User: The target is a tetratricopeptide repeat protein from Rothia, possibly a single domain of it, and the binder is a nanobody.

Target: MTEPNKPLEQMTAQERLDLGISYLGESRFDKAIGALSSIRREEADPETYAQAQLNLGAAYYAQSELDQSIEALSSIRREEADPETYADAQFNLGAAYAKSGKREQS

Starting design: QVQLVESGGGLVQPRGSLRLSCAASGFEFDFMYMSWYRQAPGKEREMVSTIDTLGGRTNYSDSVKGRFTISRDNAKNTVYLHMNSLKPEDTAVYYCNAKVGGLDPWGQGTQVTVSS

Predicted complex (target, then binder):
């Protein structure tokens, strides 16, 4: 079980991302959301931010917070993300729309 | 915790068939991008097949194309690998893999042995 050794405020964006992914893998979705949502676009390198939003979308999806999942996944910009990260976001966005009963808005 | 459990491996004769199963738990299955990999003795783990979250897009390595079929049953949280026309070169441990955000969990593997 993941136990951080310092508060979020003292972590880099990458450390918060790694922590959030660890929480996600342990099904600790509230903690994953806390770590991942603390990462701001202007404070992180673009790929780190994109991965934060991808994982945040997954955590919200797991809690049936579909509007918030869609918002996080939609915030990932093609020019800011590695091609694989962007593609994963688009697949996940399609799944979130399908679950919510919304048609894909592409 | 995301867990993947493979089953269905075994000993089979050449040109025989097997169906592998991978049961997933610990996350919403319809959000998982699923793959099968295999690793023969002394070789690198290699991709066999992939299937997207909705089941509409599949990919296969050239070595299995036309012989293997990946499918998923989202109601049973299970992905399958239907293996036909098996050859001794298909002998390997077969692993299930999922992608969920930044998570990349692996199963423990199931042995497939095609007799010579």
């Amino acid at each position: 079980m993941t136990e951080p050794n310092k508060p979020l405020e003292q972590m880099t964006a990458q450390e918060r991302l790694d922590l959030g992914i660890s929480y996600l893998g342990e099904s600790r979705f509230d903690k994953a959301i806390g770590a991942l949502s603390s990462i701001r676009r202007e404070e992180a390198d673009p790929e780190t931010y994109a991965q934060a939003q991808l994982n945040l979308g997954a955590a919200y999806y797991a809690q049936s917070e579909l509007d918030q999942s869609i918002e996080a996944l939609s915030s990932i910009r093609r020019e800011e993300a590695d091609p694989e990260t962007y593609a994963d976001a688009q697949f996940n966005l399609g799944a979130a729309y399908a679950k919510s009963g919304k048609r894909e808005q592409s | 915790q995301v867990q993947l459990v493979e089953s269905g491996g075994g000993l089979v004769q050449p040109r025989g068939s097997l169906r592998l199963s991978c049961a997933a738990s610990g996350f919403e299955f319809d959000f998982m991008y699923m793959s099968w990999y295999r690793q023969a003795p002394g070789k690198e783990r290699e991709m066999v097949s992939t299937i997207d979250t909705l089941g509409g897009r599949t990919n296969y390595s050239d070595s299995v194309k036309g012989r293997f079929t990946i499918s998923r049953d989202n109601a049973k949280n299970t992905v399958y690998l239907h293996m036909n026309s098996l050859k001794p070169e298909d002998t390997a441990v077969y692993y299930c893999n999922a992608k969920v955000g930044g998570l990349d969990p692996w199963g423990q593997g199931t042995q497939v042995t095609v007799s010579s």

How does the nanobody sit?

Expert: All structures and outcomes here are computed, so experiments could tell a different story. Numbering is sequential along each chain, with no antibody scheme.

The nanobody lies against a largely helical surface. In CDR1, F27 packs against target F29, A58 and A62, and F31 against A58, Y61, N92 and A95. Binder E28 and D30 meet target Y61, Y33 touches F91, and the G26 backbone hydrogen-bonds to S27. In CDR3, binder K99 pairs with target E84 and D88, the G102 backbone bonds to N55, and L103 rests on I21, L24 and G25.

User: Could T53Y with G101N boost binding?

Expert: No, it is predicted to reduce binding sharply, and no reliable pose emerges. In the starting design, binder T53 in CDR2 grazes target F91 and A95, while G101 in CDR3 skims L54, N55 and N92. Larger side chains may not fit there, though either substitution could be responsible.

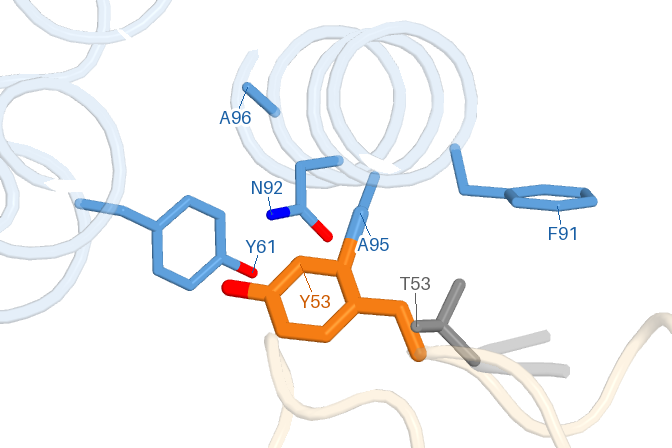
T53Y near target F91 and A95, with the old side chain gray, the new one orange and target residues blue. Each close-up shows one of several predicted models, with close polar atoms joined by dashes; the text goes by what most predictions agree on, which may be fewer bonds.

User: Is F31W with D52R an upgrade?

Expert: No, a predicted downgrade. Binder W31 reaches target G57 and L73 but gives up A95. In CDR2, D52 only brushes target F91, whereas R52 packs against it and forms a salt bridge with D88. These added contacts do not explain the decline, and the starting design remains the running best.

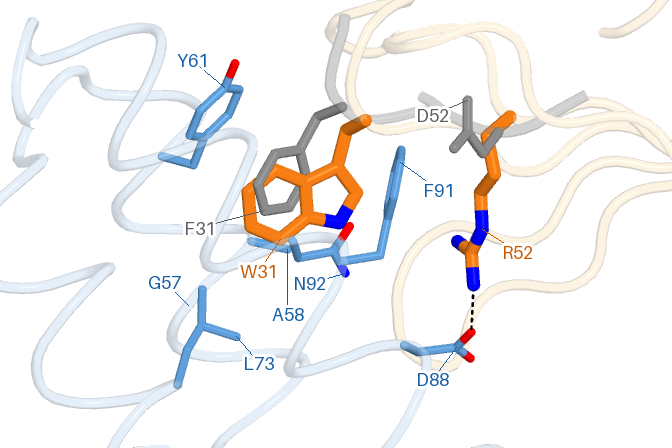
F31W and D52R among target G57, Y61, L73, D88 and F91.

User: Is the variant with Y33T and L103I a stronger binder?

Expert: Yes, it is predicted to be stronger, and it becomes the running best. Binder T33 loses the tyrosine's contact with target F91, and I103 keeps L24 and G25 but not I21. The G26 bond to target S27 also goes. However, binder F31 gains target G57, T53 bonds to the F91 backbone, and L54 meets A95. The loops may settle better, but neither substitution can be credited alone.

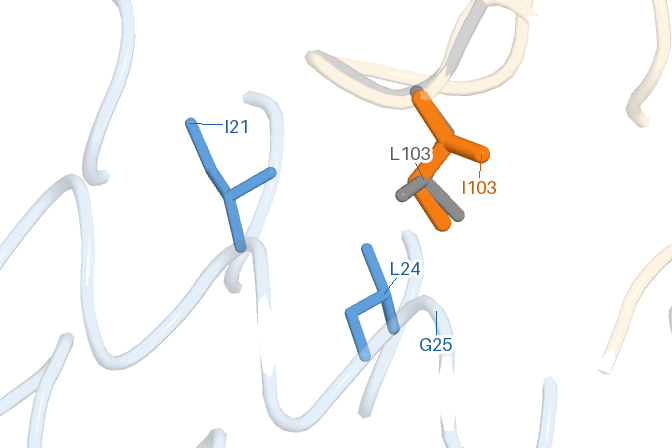
L103I beside target I21, L24 and G25.

User: Compared with the running best, does E28Q with D52S improve binding?

Expert: No, predicted binding declines steeply, with no dependable pose. In the running best, binder E28 lies against target Y61 and forms a salt bridge with target K99, while D52 packs against F91. The variant removes two negative charges together, so the cause is unresolved.

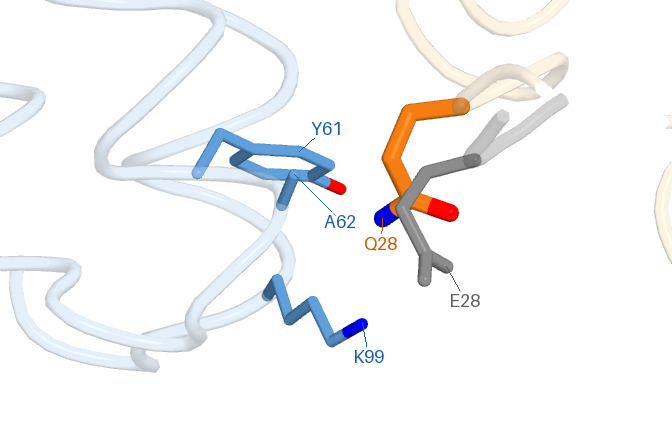
E28Q laid onto the earlier design's pose, near target Y61, A62 and K99.

User: How does E28P affect the thermodynamic favourability of binding?

Expert: It goes up greatly in the prediction, making this the running best. Binder P28 gives up the salt bridge with target K99 but packs against both Y61 and A62. At the binder's N-terminus, Q1 and V2 gain backbone hydrogen bonds with target E26 and G25, although the recent gains at F31, T53 and L54 disappear. Proline restricts the backbone and may hold CDR1 in a suitable shape. Evidently position 28 does not need a charge.

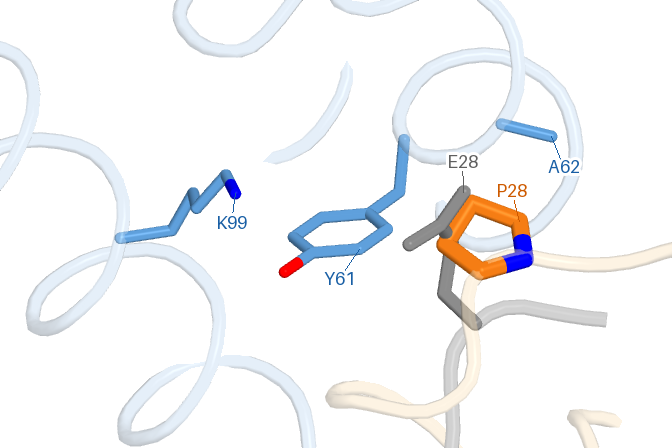
E28P with target Y61, A62 and K99.

User: In short, what is the expected effect of D30T?

Expert: It is expected to diminish binding greatly. Binder D30 packs against target Y61, hydrogen-bonds to it and forms a salt bridge with target K99. T30 keeps only the hydrogen bond. Elsewhere, binder V2 loses a bond to target S27 and binder K99 gains a salt bridge with E84. The acid at position 30 probably matters, since a neutral hydroxyl cannot replace its charge.

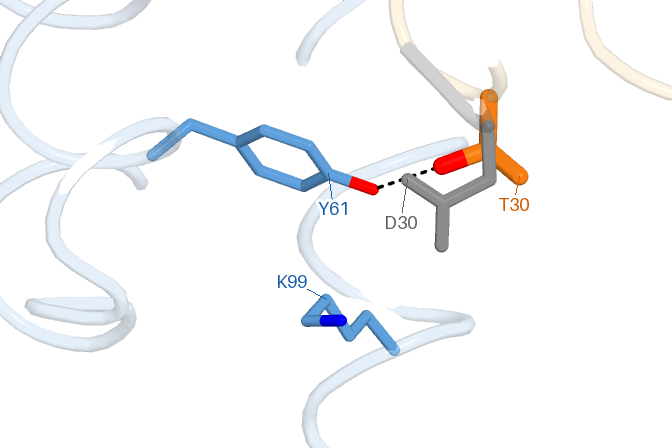
D30T beside target Y61 and K99.

User: Could G26T boost binding?

Expert: No, it is predicted to weaken binding a great deal. In the running best, binder G26 again has its backbone bond to target S27, but T26 hardly reaches that residue. Binder Q1 and V2 also lose backbone bonds to target G25, E26 and S27, despite new packing by F27 and F31. Glycine may allow a backbone shape or close approach that branched threonine cannot.

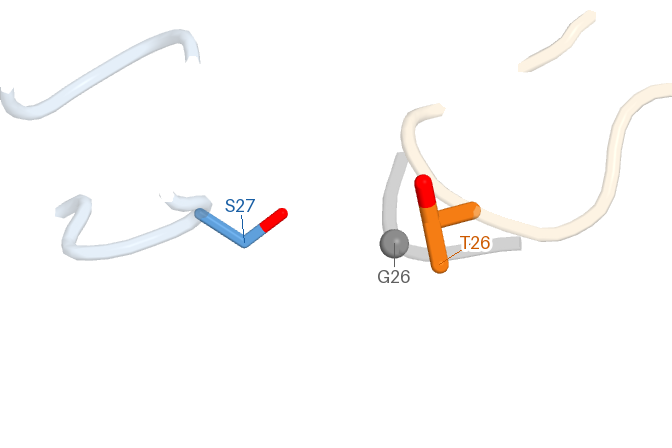
G26T next to target S27.

User: Is F27L with P28V an upgrade?

Expert: No, it is a large predicted downgrade, and the pose becomes uncertain. In the running best, binder F27 covers target F29, A58 and A62, with P28 against Y61 and A62. Both replacements are hydrophobic, which suggests that the aromatic ring, the proline's rigidity or both matter too.

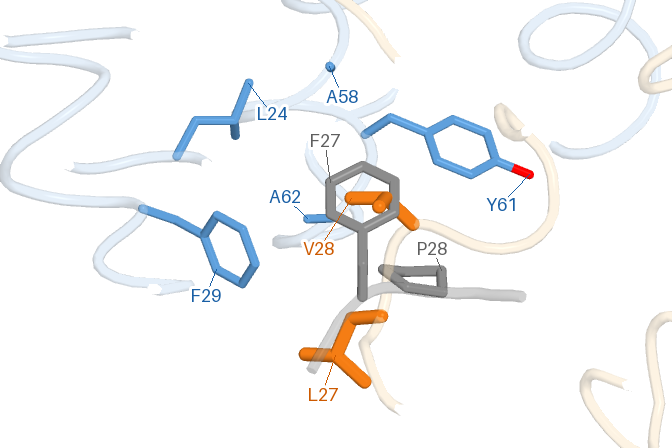
F27L and P28V near target F29, A58, Y61 and A62.

User: Is the variant with D30G and G102D a stronger binder?

Expert: No, it is modelled as far weaker and has no trustworthy pose. Glycine removes the side chain that binder D30 offers to target Y61 and K99. G102D adds charge where the binder's backbone meets target N55. The result fits a need for D30 without isolating it.

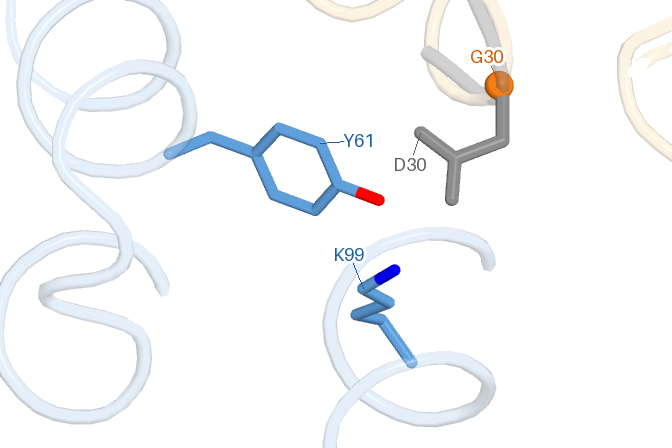
D30G laid onto the earlier design's pose, beside target Y61 and K99.

User: Does G26K with V100Y improve on the running best?

Expert: No, computed binding falls a long way. Binder K26 keeps the backbone bond to target S27, but Q1 and V2 lose theirs to that residue. In CDR3, V100 only grazes target L24, N55 and A58, while Y100 packs against A58 and F27 loses A62. The tyrosine may crowd F27, or the lysine may disturb the N-terminus.

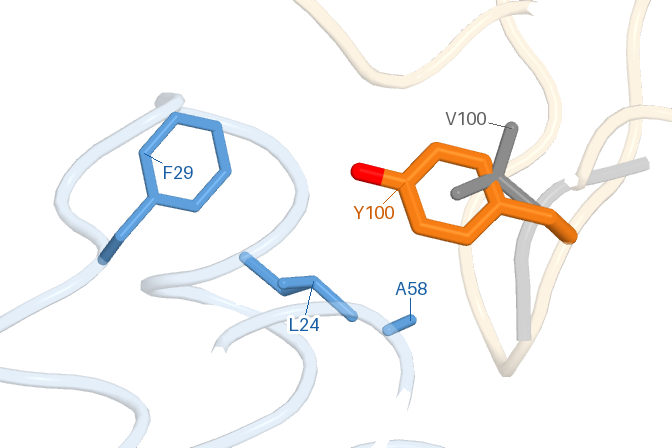
V100Y near target L24, F29 and A58.

User: How does G26K with L54N affect the favourability of binding?

Expert: It goes down markedly in the prediction. Binder L54 in CDR2 has only a faint contact with target A98, and N54 has no lasting one. K26 still bonds to target S27, but Q1 and V2 lose backbone bonds along G25 to S27. All three variants replacing G26 lose N-terminal bonds, which points toward that position, although L54N may contribute.

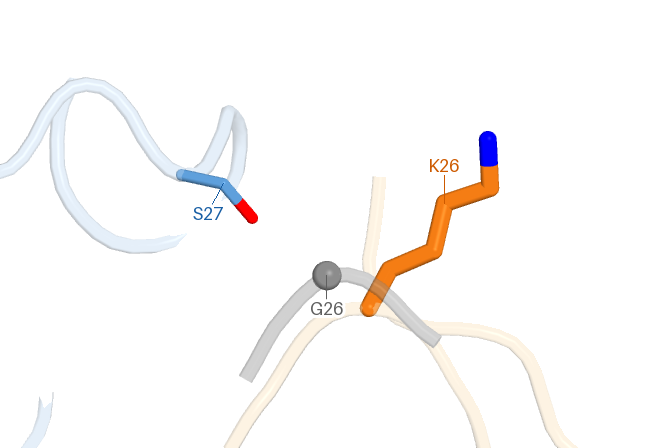
G26K next to target S27.

User: What is the expected effect of F31Y?

Expert: It is expected to have about no effect, so the running best stays. Binder Y31 keeps the phenylalanine's packing against target A58, Y61 and N92 but loses A95, and V2 loses its bond to S27. The site seems to accept either ring, with no evident benefit from the hydroxyl.

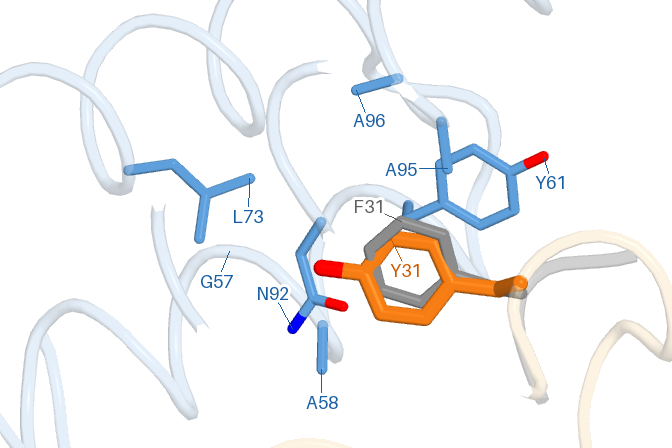
F31Y among target A58, Y61, N92 and A95.

User: Could G102S with I103L boost binding?

Expert: Yes, it is predicted to boost binding, and both substitutions carry into the running best. Binder S102 keeps the backbone bond to target N55, adds another hydrogen bond to it, and packs against I21. L103 restores the starting residue and touches target I21, L24 and G25, as I103 does by this stage. Binder V2 loses its bond to S27. The new contacts suggest that serine helps, but the two substitutions are not tested separately.

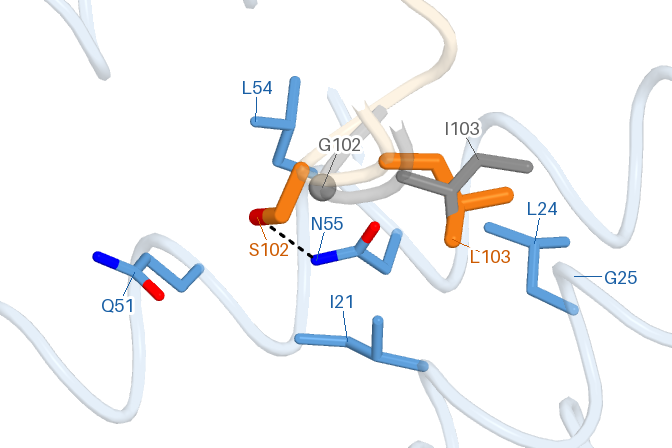
G102S and I103L with target I21, L24, G25 and N55.

User: Is S102P an upgrade?

Expert: No, a major predicted downgrade. Binder P102 still touches target I21, but both hydrogen bonds to N55 vanish. Proline has neither a backbone NH nor a hydroxyl, which plausibly explains that loss. The effect also reaches CDR1, where F27 trades target A62 for L24 and D30 loses its salt bridge with target K99.

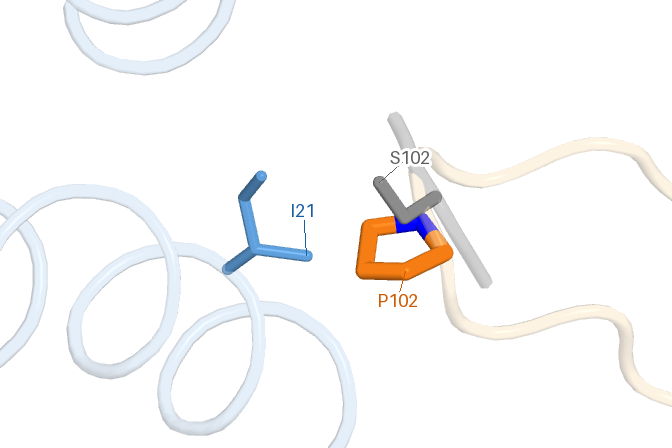
S102P beside target I21, with the old binder laid onto the new pose.

User: Is the variant with P28R and S102T a stronger binder?

Expert: No, it is predicted to be much weaker. Binder R28 keeps the packing against target Y61 and A62 and adds hydrogen bonds to S64 and the Y61 backbone, but it brings a positive charge close to target K99. T102 retains both bonds to target N55 while shifting from I21 toward Q51. Repulsion, lost rigidity or the shift at 102 could outweigh the added bonds.

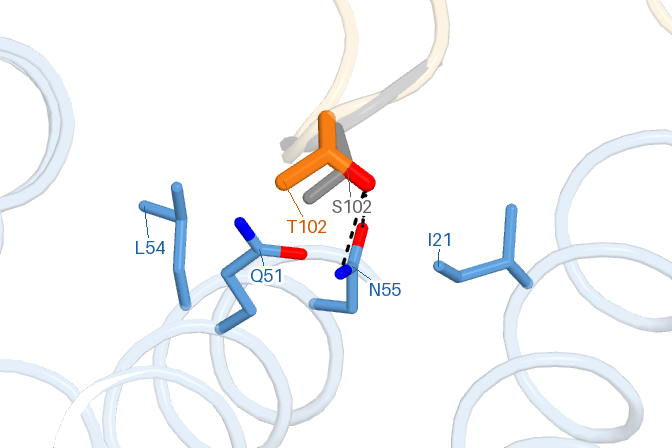
S102T among target I21, Q51, L54 and N55.

User: Compared with the running best, does F31I with S102Y improve binding?

Expert: No, predicted binding drops substantially. Binder I31 keeps target Y61 and N92 but loses A58 and A95, so it probably fills the site less well than a ring. Y102 packs against target Q51 and L54 and bonds to Q51 and T85, but leaves I21 and keeps only the backbone bond to N55. Either change could be costly.

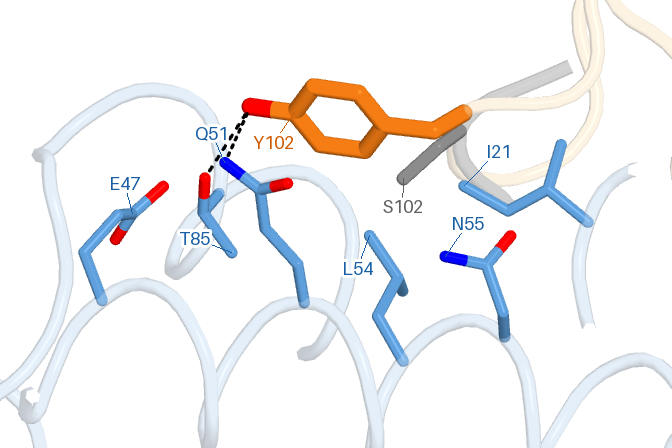
S102Y with target I21, Q51, L54, N55 and T85.

User: How does D30L with G101D affect the favourability of binding?

Expert: It is computed to go down sharply, with no convincing pose. Leucine cannot make binder D30's hydrogen bond to target Y61 or its salt bridge with target K99. G101 sits near target L54, N55, A58, D88 and N92, where aspartate could be cramped or repelled by D88. Their separate effects are unknown.

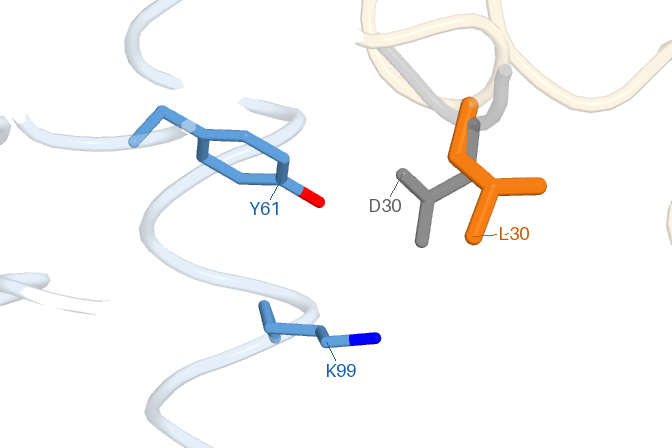
D30L laid onto the earlier design's pose, near target Y61 and K99.

User: Which design is best overall?

Expert: It is the one carrying E28P, Y33T and G102S, with position 103 back to leucine. It is predicted to bind far better than the starting design, and its interface is modelled with confidence.

Final design: QVQLVESGGGLVQPRGSLRLSCAASGFPFDFMTMSWYRQAPGKEREMVSTIDTLGGRTNYSDSVKGRFTISRDNAKNTVYLHMNSLKPEDTAVYYCNAKVGSLDPWGQGTQVTVSS

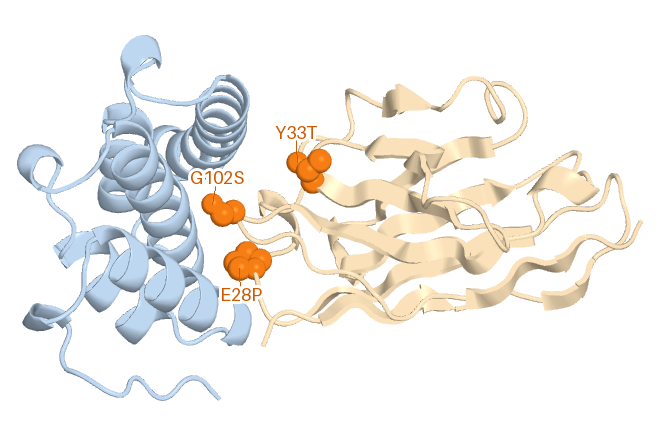
The whole final complex, with the target pale blue, the binder pale orange and side chains that differ from the start as orange spheres.

User: What does this target want from a binder?

Expert: The predictions favor a CDR1 fitted closely around target Y61. That means aromatic F27 against F29, A58 and A62, rigid P28 against Y61 and A62, acidic D30 reaching Y61 and target K99, and phenylalanine or tyrosine at 31. Glycine at 26 appears to let the binder's N-terminus bond along target G25 to S27.

In CDR3, they favor a small hydrogen-bonding serine at 102 facing target N55, and an aliphatic side chain at 103 over I21, L24 and G25. Binder K99 supplies a positive partner for D88, though no variant tests it. Tyrosine at 33 seems dispensable.

They argue against replacing G26, removing the acid at 30 or putting proline at 102. Arginine at 28, tryptophan or isoleucine at 31, and larger residues at 100 to 102 beyond that serine also look unfavorable, but that evidence comes from paired substitutions. Extra contacts often accompany weaker predicted binding here, so preserving the fit of the loops appears to matter more.